A tyrosine on an exposed loop is the landmark of this site on a TlpA disulfide reductase family protein from Tunicatimonas. The starting design, a 67-residue minibinder, ran a loop alongside it and surrounded its ring with residues from two helices. All structures and binding effects here were computed, and none was measured.

Target: MNYYLITIFSFSLMATACSRPDQSTEKAETEVSEAEVAEAATSAEIDVSSIELTDLEGNTISWESLRGKKVFLNFWATWCKPCIVEMPSMQQASEQLGEDYVFLAASYEELDKIKTFAGQRDFSFQFVHTKTPLENLNIYSIPTTFLINEEGELVETVIGSRPWNQSETINHLKNL

Starting binder: QNQYYPAPFYIFGLGGEPPPDFENMSEEESLRYQKEFVKKLRKRKPELEEEVLRQFDEMREYVKRQQ

Folding the sequences together gives this model.
């Protein structure tokens, strides 16, 4: 296969009986490759600059203004219990990661609803509004967090509520 | 500790609409909602169907644990 070996090997994958000790490894590699390709293709289709964000006064937050910092962009809603449960750990992570990160909590809900929620809590990360339909971002569940590098590229998508303040998670966030 | 547990989340409606009240739905109602959701998703992003079906299953299990 080389790459003809790969082509020919689509049939000889089945022929390599001598891979007895590695048979599961080869299948695992193939399965992993297919999953990796699907995941990468999905991530590569998101244009971060197309995500419309405003502060709670309706002022645009430009992606150009965020260049040079890593961005923790969390999608949530006031009706989402697991979104709210993770917010204290997001605040602790924001405090530990410091000025190298911007933490944004984005909701598609109406501004008044977001303001009411934010006014009842003392979180230090920034609540923001988005008009971008979340389905355009391949987001079908919340919380979902986009991890965006200093160049404005989406480097990781995290689905579900997390204890963001755990040391292993903080180290991961530092090393993106 | 939470590394191996399914992370809790809720699936929201296509087009940004609020989801139904999953915590008060019967399983039959939840499966009916899921069927309509996936039917619409399949027209636009068929490659995401398997992942979204997995998310529905996990969400229902999370809701059951809260009851």
């Amino acid at each position: 296969m080389n790459y003809y070996l790969i082509t020919i090997f689509s049939f000889s994958l089945m022929a390599t009986a001598c891979s007895r000790p590695d048979q599961s490894t080869e299948k695992a590699e193939t399965e992993v490759s297919e999953a990796e390709v699907a995941e990468a293709a999905t991530s590569a289709e998101i244009d971060v600059s197309s995500i419309e964000l405003t502060d709670l006064e309706g002022n645009t937050i430009s992606w150009e203004s965020l260049r040079g910092k890593k961005v923790f962009l969390n999608f949530w809603a006031t009706w989402c219990k697991p979104c709210i449960v993770e917010m204290p750990s997001m605040q602790q992570a924001s405090e530990q990661l410091g000025e190298d990160y911007v933490f944004l909590a984005a909701s598609y809900e109406e501004l008044d609803k977001i303001k009411t929620f934010a006014g009842q809590r003392d979180f230090s990360f920034q609540f923001v509004h988005t008009k971008t339909p979340l389905e355009n971002l391949n987001i079908y569940s919340i919380p979902t967090t986009f991890l965006i590098n200093e160049e404005g590229e989406l480097v990781e998508t995290v689905i579900g509520s997390r204890p963001w303040n755990q040391s292993e998670t903080i180290n991961h966030l530092k090393n993106l | 500790q939470n590394q191996y547990y399914p992370a809790p989340f809720y699936i929201f409606g296509l087009g940004g609409e609020p989801p139904p009240d999953f915590e008060n739905m019967s399983e039959e109602e939840s499966l009916r909602y899921q069927k309509e959701f996936v039917k619409k998703l399949r027209k636009r992003k068929p490659e995401l169907e398997e992942e979204v079906l997995r998310q529905f299953d996990e969400m229902r299990e999370y809701v059951k644990r809260q009851q």

Each round mutated the parent sequence, meaning the best binder so far.

Round 1 put serine in place of Asn2, valine in place of Leu14 and alanine in place of Phe37. Predicted target engagement fell below that of the parent sequence. Asn2 had no steady contact, but Leu14 and Phe37 both lay against the landmark, target Tyr140. Shrinking them may have loosened that cover, though no reliable pose emerged.

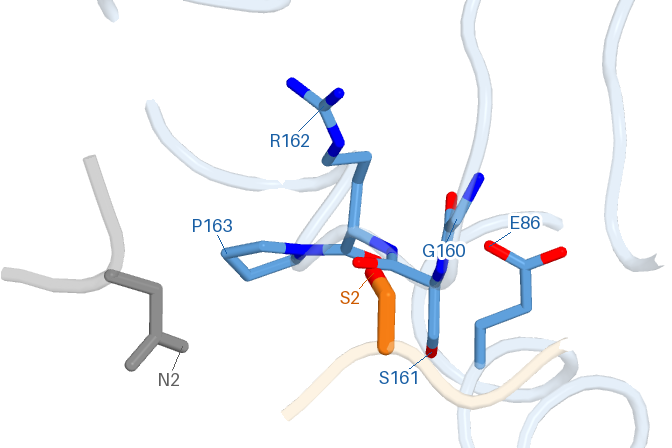
Serine (orange) in place of Asn2 (gray), overlaid on the earlier pose near target Ser161 and Arg162 (blue). The close-ups each come from a single predicted structure, whose polar contacts are dashed; the description keeps to bonds found in a majority of the models.

With glutamate in place of Asn2, serine in place of Pro8 and leucine in place of Lys45, modelled association was strongly disfavored. The pose became uncertain. Pro8 had touched target Pro82 and Ser161, and leucine could not supply Lys45's hydrogen bonds to target Glu135 and Asn138. Either loss might have mattered.

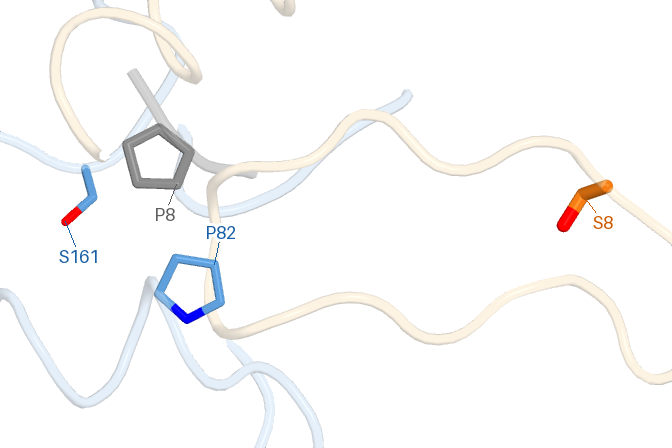
Serine in place of Pro8, overlaid on the earlier pose beside target Pro82 and Ser161.

The variant with isoleucine in place of Phe12 was predicted to bind far more strongly. This loop residue kept its backbone hydrogen bond to target Tyr140 and still nestled among Trp79, Leu134, Tyr140, Ser141 and Ile142, losing only Ile139. With no contacts gained, I suspect an aliphatic side chain simply fitted this hydrophobic pocket more comfortably than a ring. It became the parent sequence.

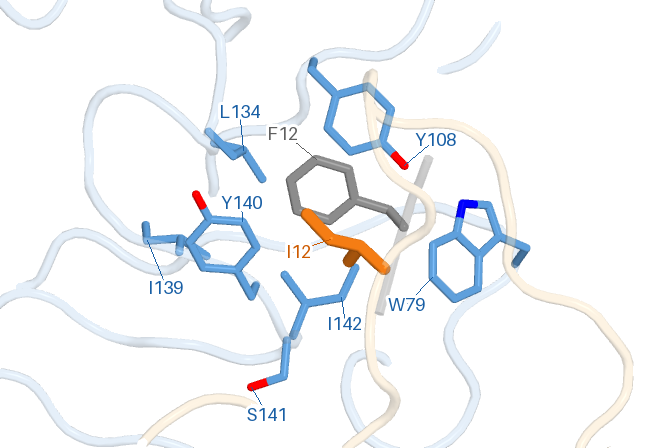
Isoleucine in place of Phe12 among target Trp79, Leu134, Tyr140 and Ile142.

Round 4 combined phenylalanine in place of Pro8, proline in place of Gly13 and alanine in place of Lys40. The computed complex was much looser, with no dependable pose. Only Pro8 had been in steady contact with the target, making it a suspect, though an untested one on its own.

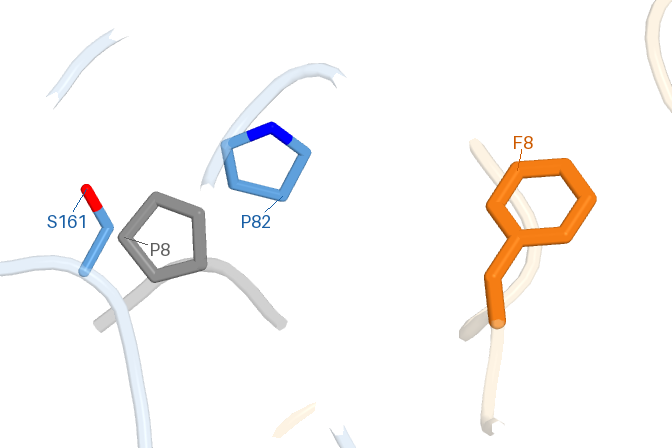
Phenylalanine in place of Pro8, overlaid on the earlier pose beside target Pro82 and Ser161.

The mutant with glutamate in place of Ala7 and alanine in place of Phe37 was expected to bind far less avidly. Ala7 had rested on target Gly160 and Phe37 on Tyr140. Without a trustworthy pose, the added charge and the lost ring could not be told apart.

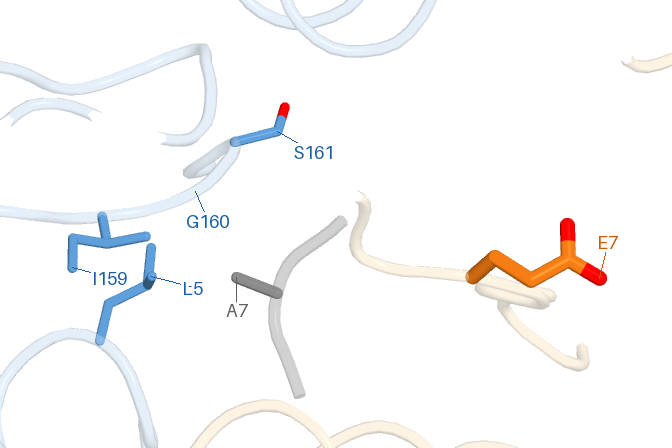
Glutamate in place of Ala7, overlaid on the earlier pose near target Ile159 and Gly160.

Proline in place of Leu48 reduced predicted engagement. From the second helix, leucine had reached target Asn138 and Tyr140, whereas the shorter proline reached only Tyr140. Binder Ile12 also slipped off target Trp79, so thinner packing was a plausible cause.

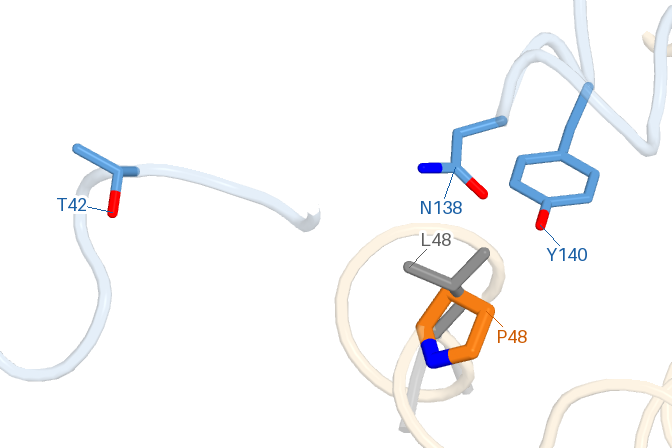
Proline in place of Leu48 near target Asn138 and Tyr140.

For lysine in place of Ala7, modelled association was on par with the parent sequence. Lysine traded target Gly160 for Arg162, bringing two positive charges together, while binder Glu23 gained a salt bridge to target Lys81. These effects may have cancelled, and Ala7 stayed.

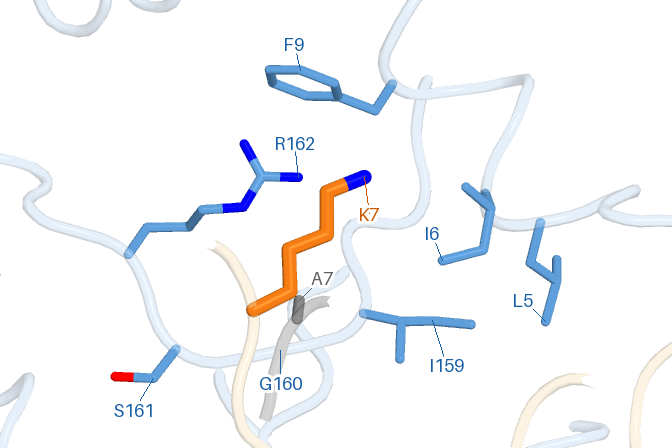
Lysine in place of Ala7 near target Gly160 and Arg162.

Round 8 had glycine in place of Phe9, phenylalanine in place of Ile12 and methionine in place of Gln55. Predicted binding was far weaker, and the pose unresolved. This undid the favorable mutation at position 12, stripped away a side chain lying on target Ser141, Ile159 and Gly160, and removed the amide that hydrogen-bonded to Ser141.

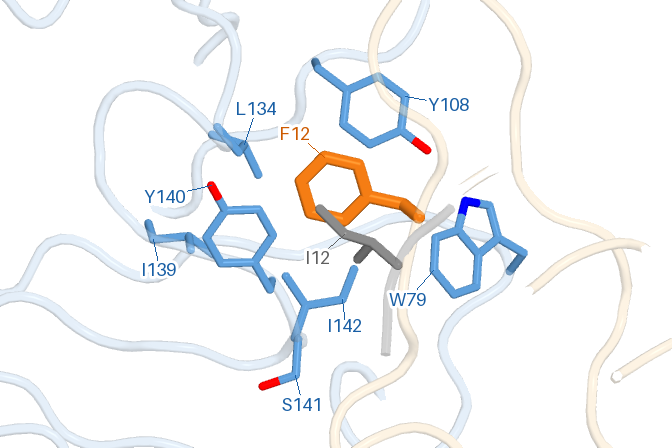
Phenylalanine in place of Ile12 among target Trp79, Leu134, Tyr140 and Ile142.

With methionine in place of Ile12, the computed complex was about as tight as before. Methionine kept the backbone hydrogen bond and exchanged target Trp79 for Tyr108 and Ile139, while binder Lys45 lost its bond to Glu135. The pocket apparently accepted either non-aromatic hydrophobe, and Ile12 remained.

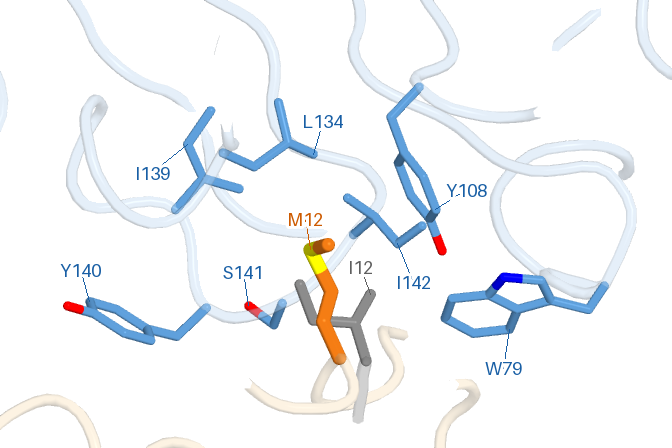
Methionine in place of Ile12 among target Trp79, Tyr108, Leu134 and Ile139.

The mutant with glutamate in place of Leu41 and alanine in place of Gln55 was predicted to bind much less avidly. No convincing pose was found. A carboxylate would be a poor substitute for leucine against target Tyr140, and alanine could not hydrogen-bond to Ser141 as glutamine had.

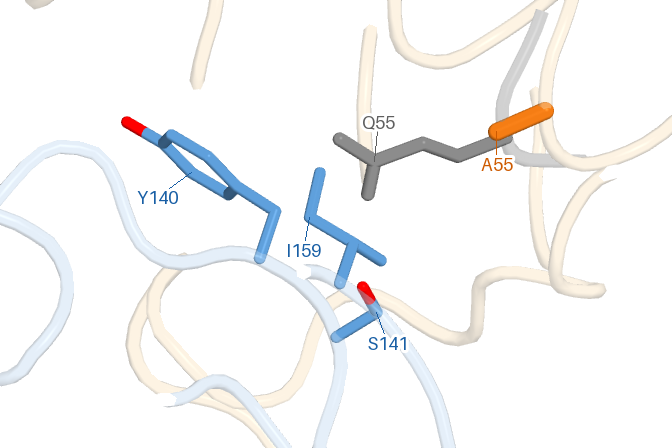
Alanine in place of Gln55, overlaid on the earlier pose near target Ser141 and Ile159.

Round 11 brought isoleucine in place of Phe9, leucine in place of Ser30 and proline in place of Leu48. Predicted engagement improved, and all three were kept. Ile9 exchanged target Gly160 for Ile142 while holding Ser141 and Ile159. Binder Tyr10, Ile12 and Gln55 picked up target Cys80, Ile139 and Ile159 respectively, though Phe37 left Tyr140. Since Pro48 alone had been unfavorable and Leu30 made no steady contact, Ile9 was the likeliest contributor, but it was never isolated.

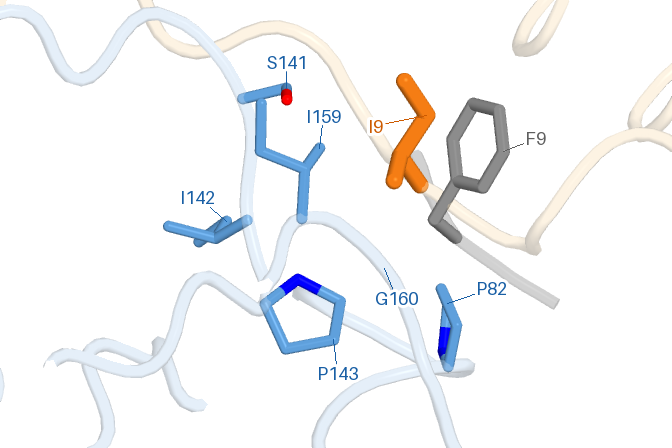
Isoleucine in place of Phe9 near target Ser141, Ile142 and Ile159.

With leucine in place of Ile11 and isoleucine in place of Leu14, modelled association was heavily disfavored. Ile11 had only grazed the target, and leucine settled against Ser141. However, Ile14 lost target Tyr140, and binder Gly15 lost its backbone hydrogen bond to Glu135. Branching nearer the backbone at position 14 may have disturbed the loop.

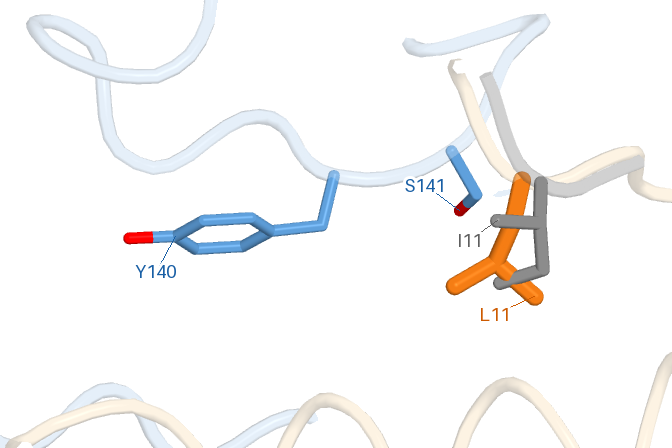
Leucine in place of Ile11 near target Tyr140 and Ser141, with the old binder overlaid on the new pose.

The variant with methionine in place of Ile11 and proline in place of Gly13 was expected to bind more strongly. Met11 lay across target Tyr140 and Ser141, and Pro13 met Trp79, which glycine had not steadily touched. Proline may also have stiffened the loop. Binder Ile12 lost Trp79 and Gly15 lost Glu135, so that hydrogen bond alone hardly explained the previous round. Both mutations went forward.

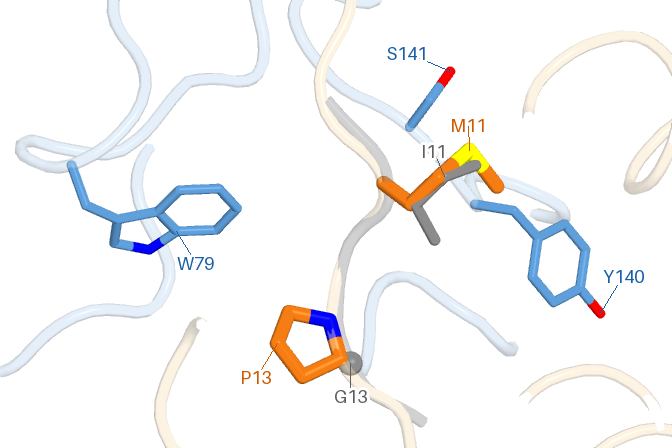
Methionine in place of Ile11 and proline in place of Gly13 beside target Trp79, Tyr140 and Ser141.

Glutamate in place of Lys40 left the computed complex essentially no tighter or looser. Neither side chain on the first helix held on to the target, although binder Tyr10 lost touch with target Lys81. Lys40 was retained.

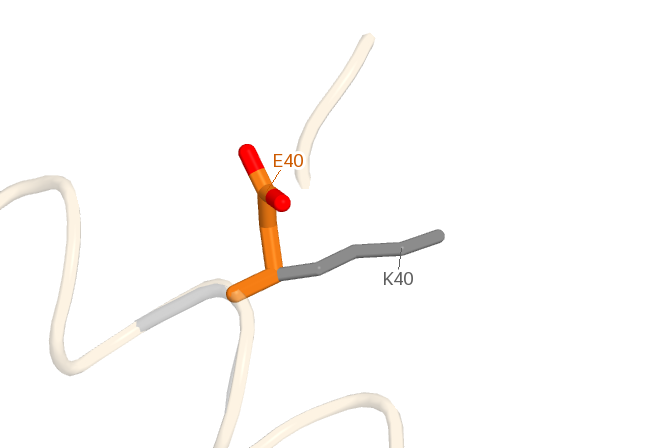
Glutamate in place of Lys40, with the old binder overlaid on the new pose and no target residue close enough to draw.

The mutant with threonine in place of Ser26 was predicted to bind much as the parent sequence did. This conservative loop mutation lay away from the interface and was not adopted.

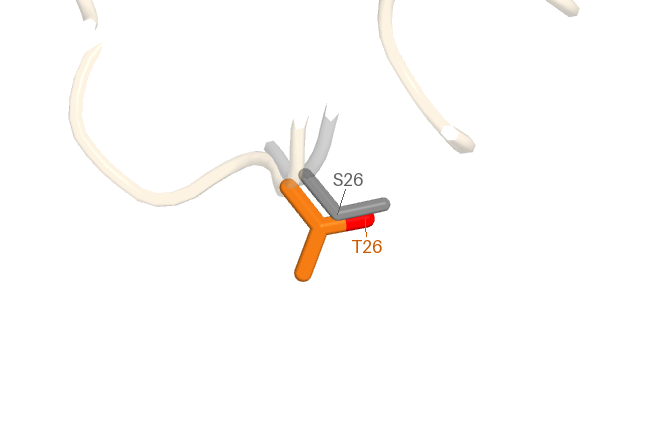
Threonine in place of Ser26, with no target residue close enough to draw.

Round 16 combined asparagine in place of Gly15, threonine in place of Ser26 and valine in place of Glu49. Predicted engagement rose, and all three were carried forward. The contacts did not explain it: none of the three steadily touched the target, and binder Ala7 and Leu14 lost target Gly160 and Tyr140 respectively.

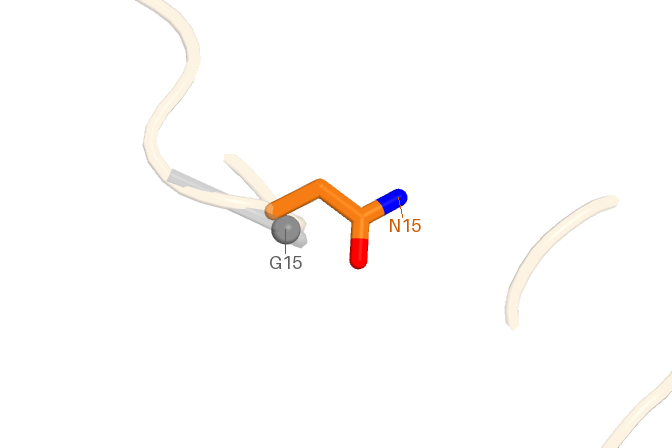
Asparagine in place of Gly15, with no target residue close enough to draw.

For aspartate in place of Tyr10, modelled association was sharply disfavored. The ring had spanned target Trp79, Cys80, Lys81 and Pro82. Aspartate kept the backbone hydrogen bond to Ile142 but reached only Trp79 and Pro82, and binder Ile9 lost target Ile142 and Ile159. A small, charged group presumably suited this largely nonpolar patch poorly.

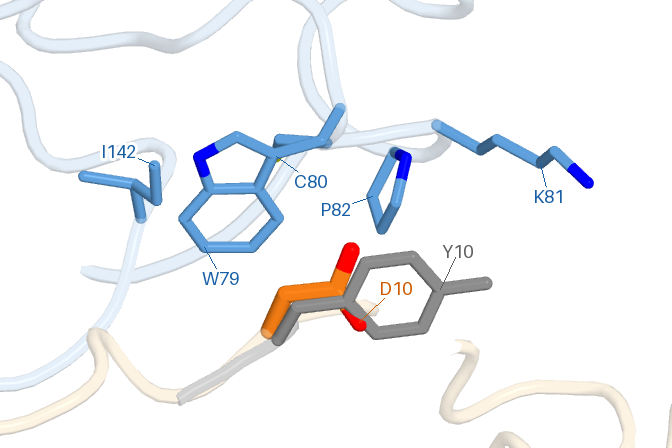
Aspartate in place of Tyr10 near target Trp79, Cys80, Lys81 and Pro82, with the old binder overlaid on the new pose.

The variant with glutamine in place of Tyr10 was predicted to bind more weakly. It too kept the backbone bond and lost target Cys80 and Lys81, while binder Ile9 lost Ile142. Binder Ala7 and Pro8 regained target Gly160 and Pro82. The milder penalty suggested that a neutral amide was easier to accommodate, though no match for the ring.

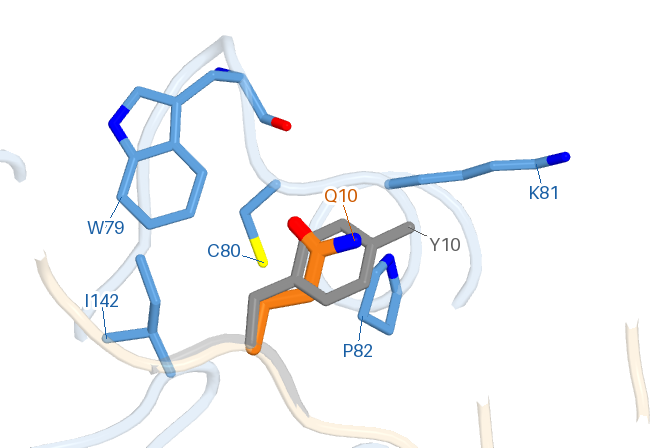
Glutamine in place of Tyr10 near target Trp79, Cys80, Lys81 and Pro82.

The best design overall came from round 16, with a confidently modelled interface and far stronger predicted binding than the start.

Final binder: QNQYYPAPIYMIPLNGEPPPDFENMTEEELLRYQKEFVKKLRKRKPEPVEEVLRQFDEMREYVKRQQ

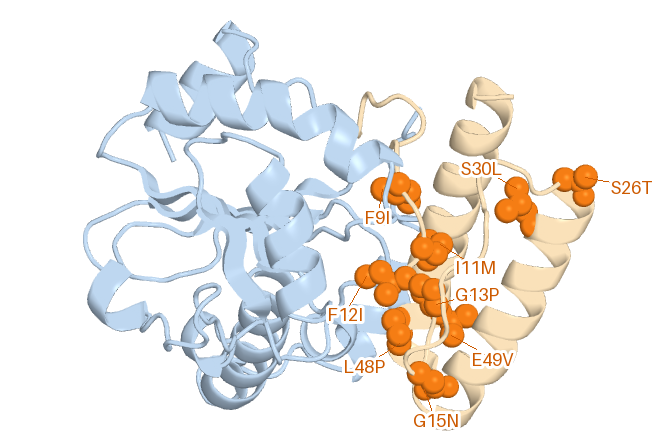
The final complex, with the target pale blue, the binder pale orange and the mutated side chains as orange spheres.

For this target, the predictions favored a loop whose backbone at binder positions 8, 10 and 12 hydrogen-bonded to target Ser161, Ile142 and Tyr140. The clearest preferences were isoleucine or methionine at 12, in the pocket by target Leu134, and tyrosine at 10, across target Trp79 to Pro82. Hydrophobic Ile9, Met11 and Pro13 filled out the loop, although each arrived with other mutations.

Around that loop, the favored design held target Tyr140 with binder Leu41, Pro48 and Val52. Binder Arg44 and Lys45 engaged target Glu135, Glu23 paired with target Lys81, and Gln55 hydrogen-bonded to target Ser141. The predictions argued against phenylalanine at 12, aspartate or glutamine at 10, and proline at 48 as a lone mutation. Replacing Pro8, Leu14, Phe37, Leu41, Lys45 or Gln55 also looked risky, but that evidence came only from combined mutations.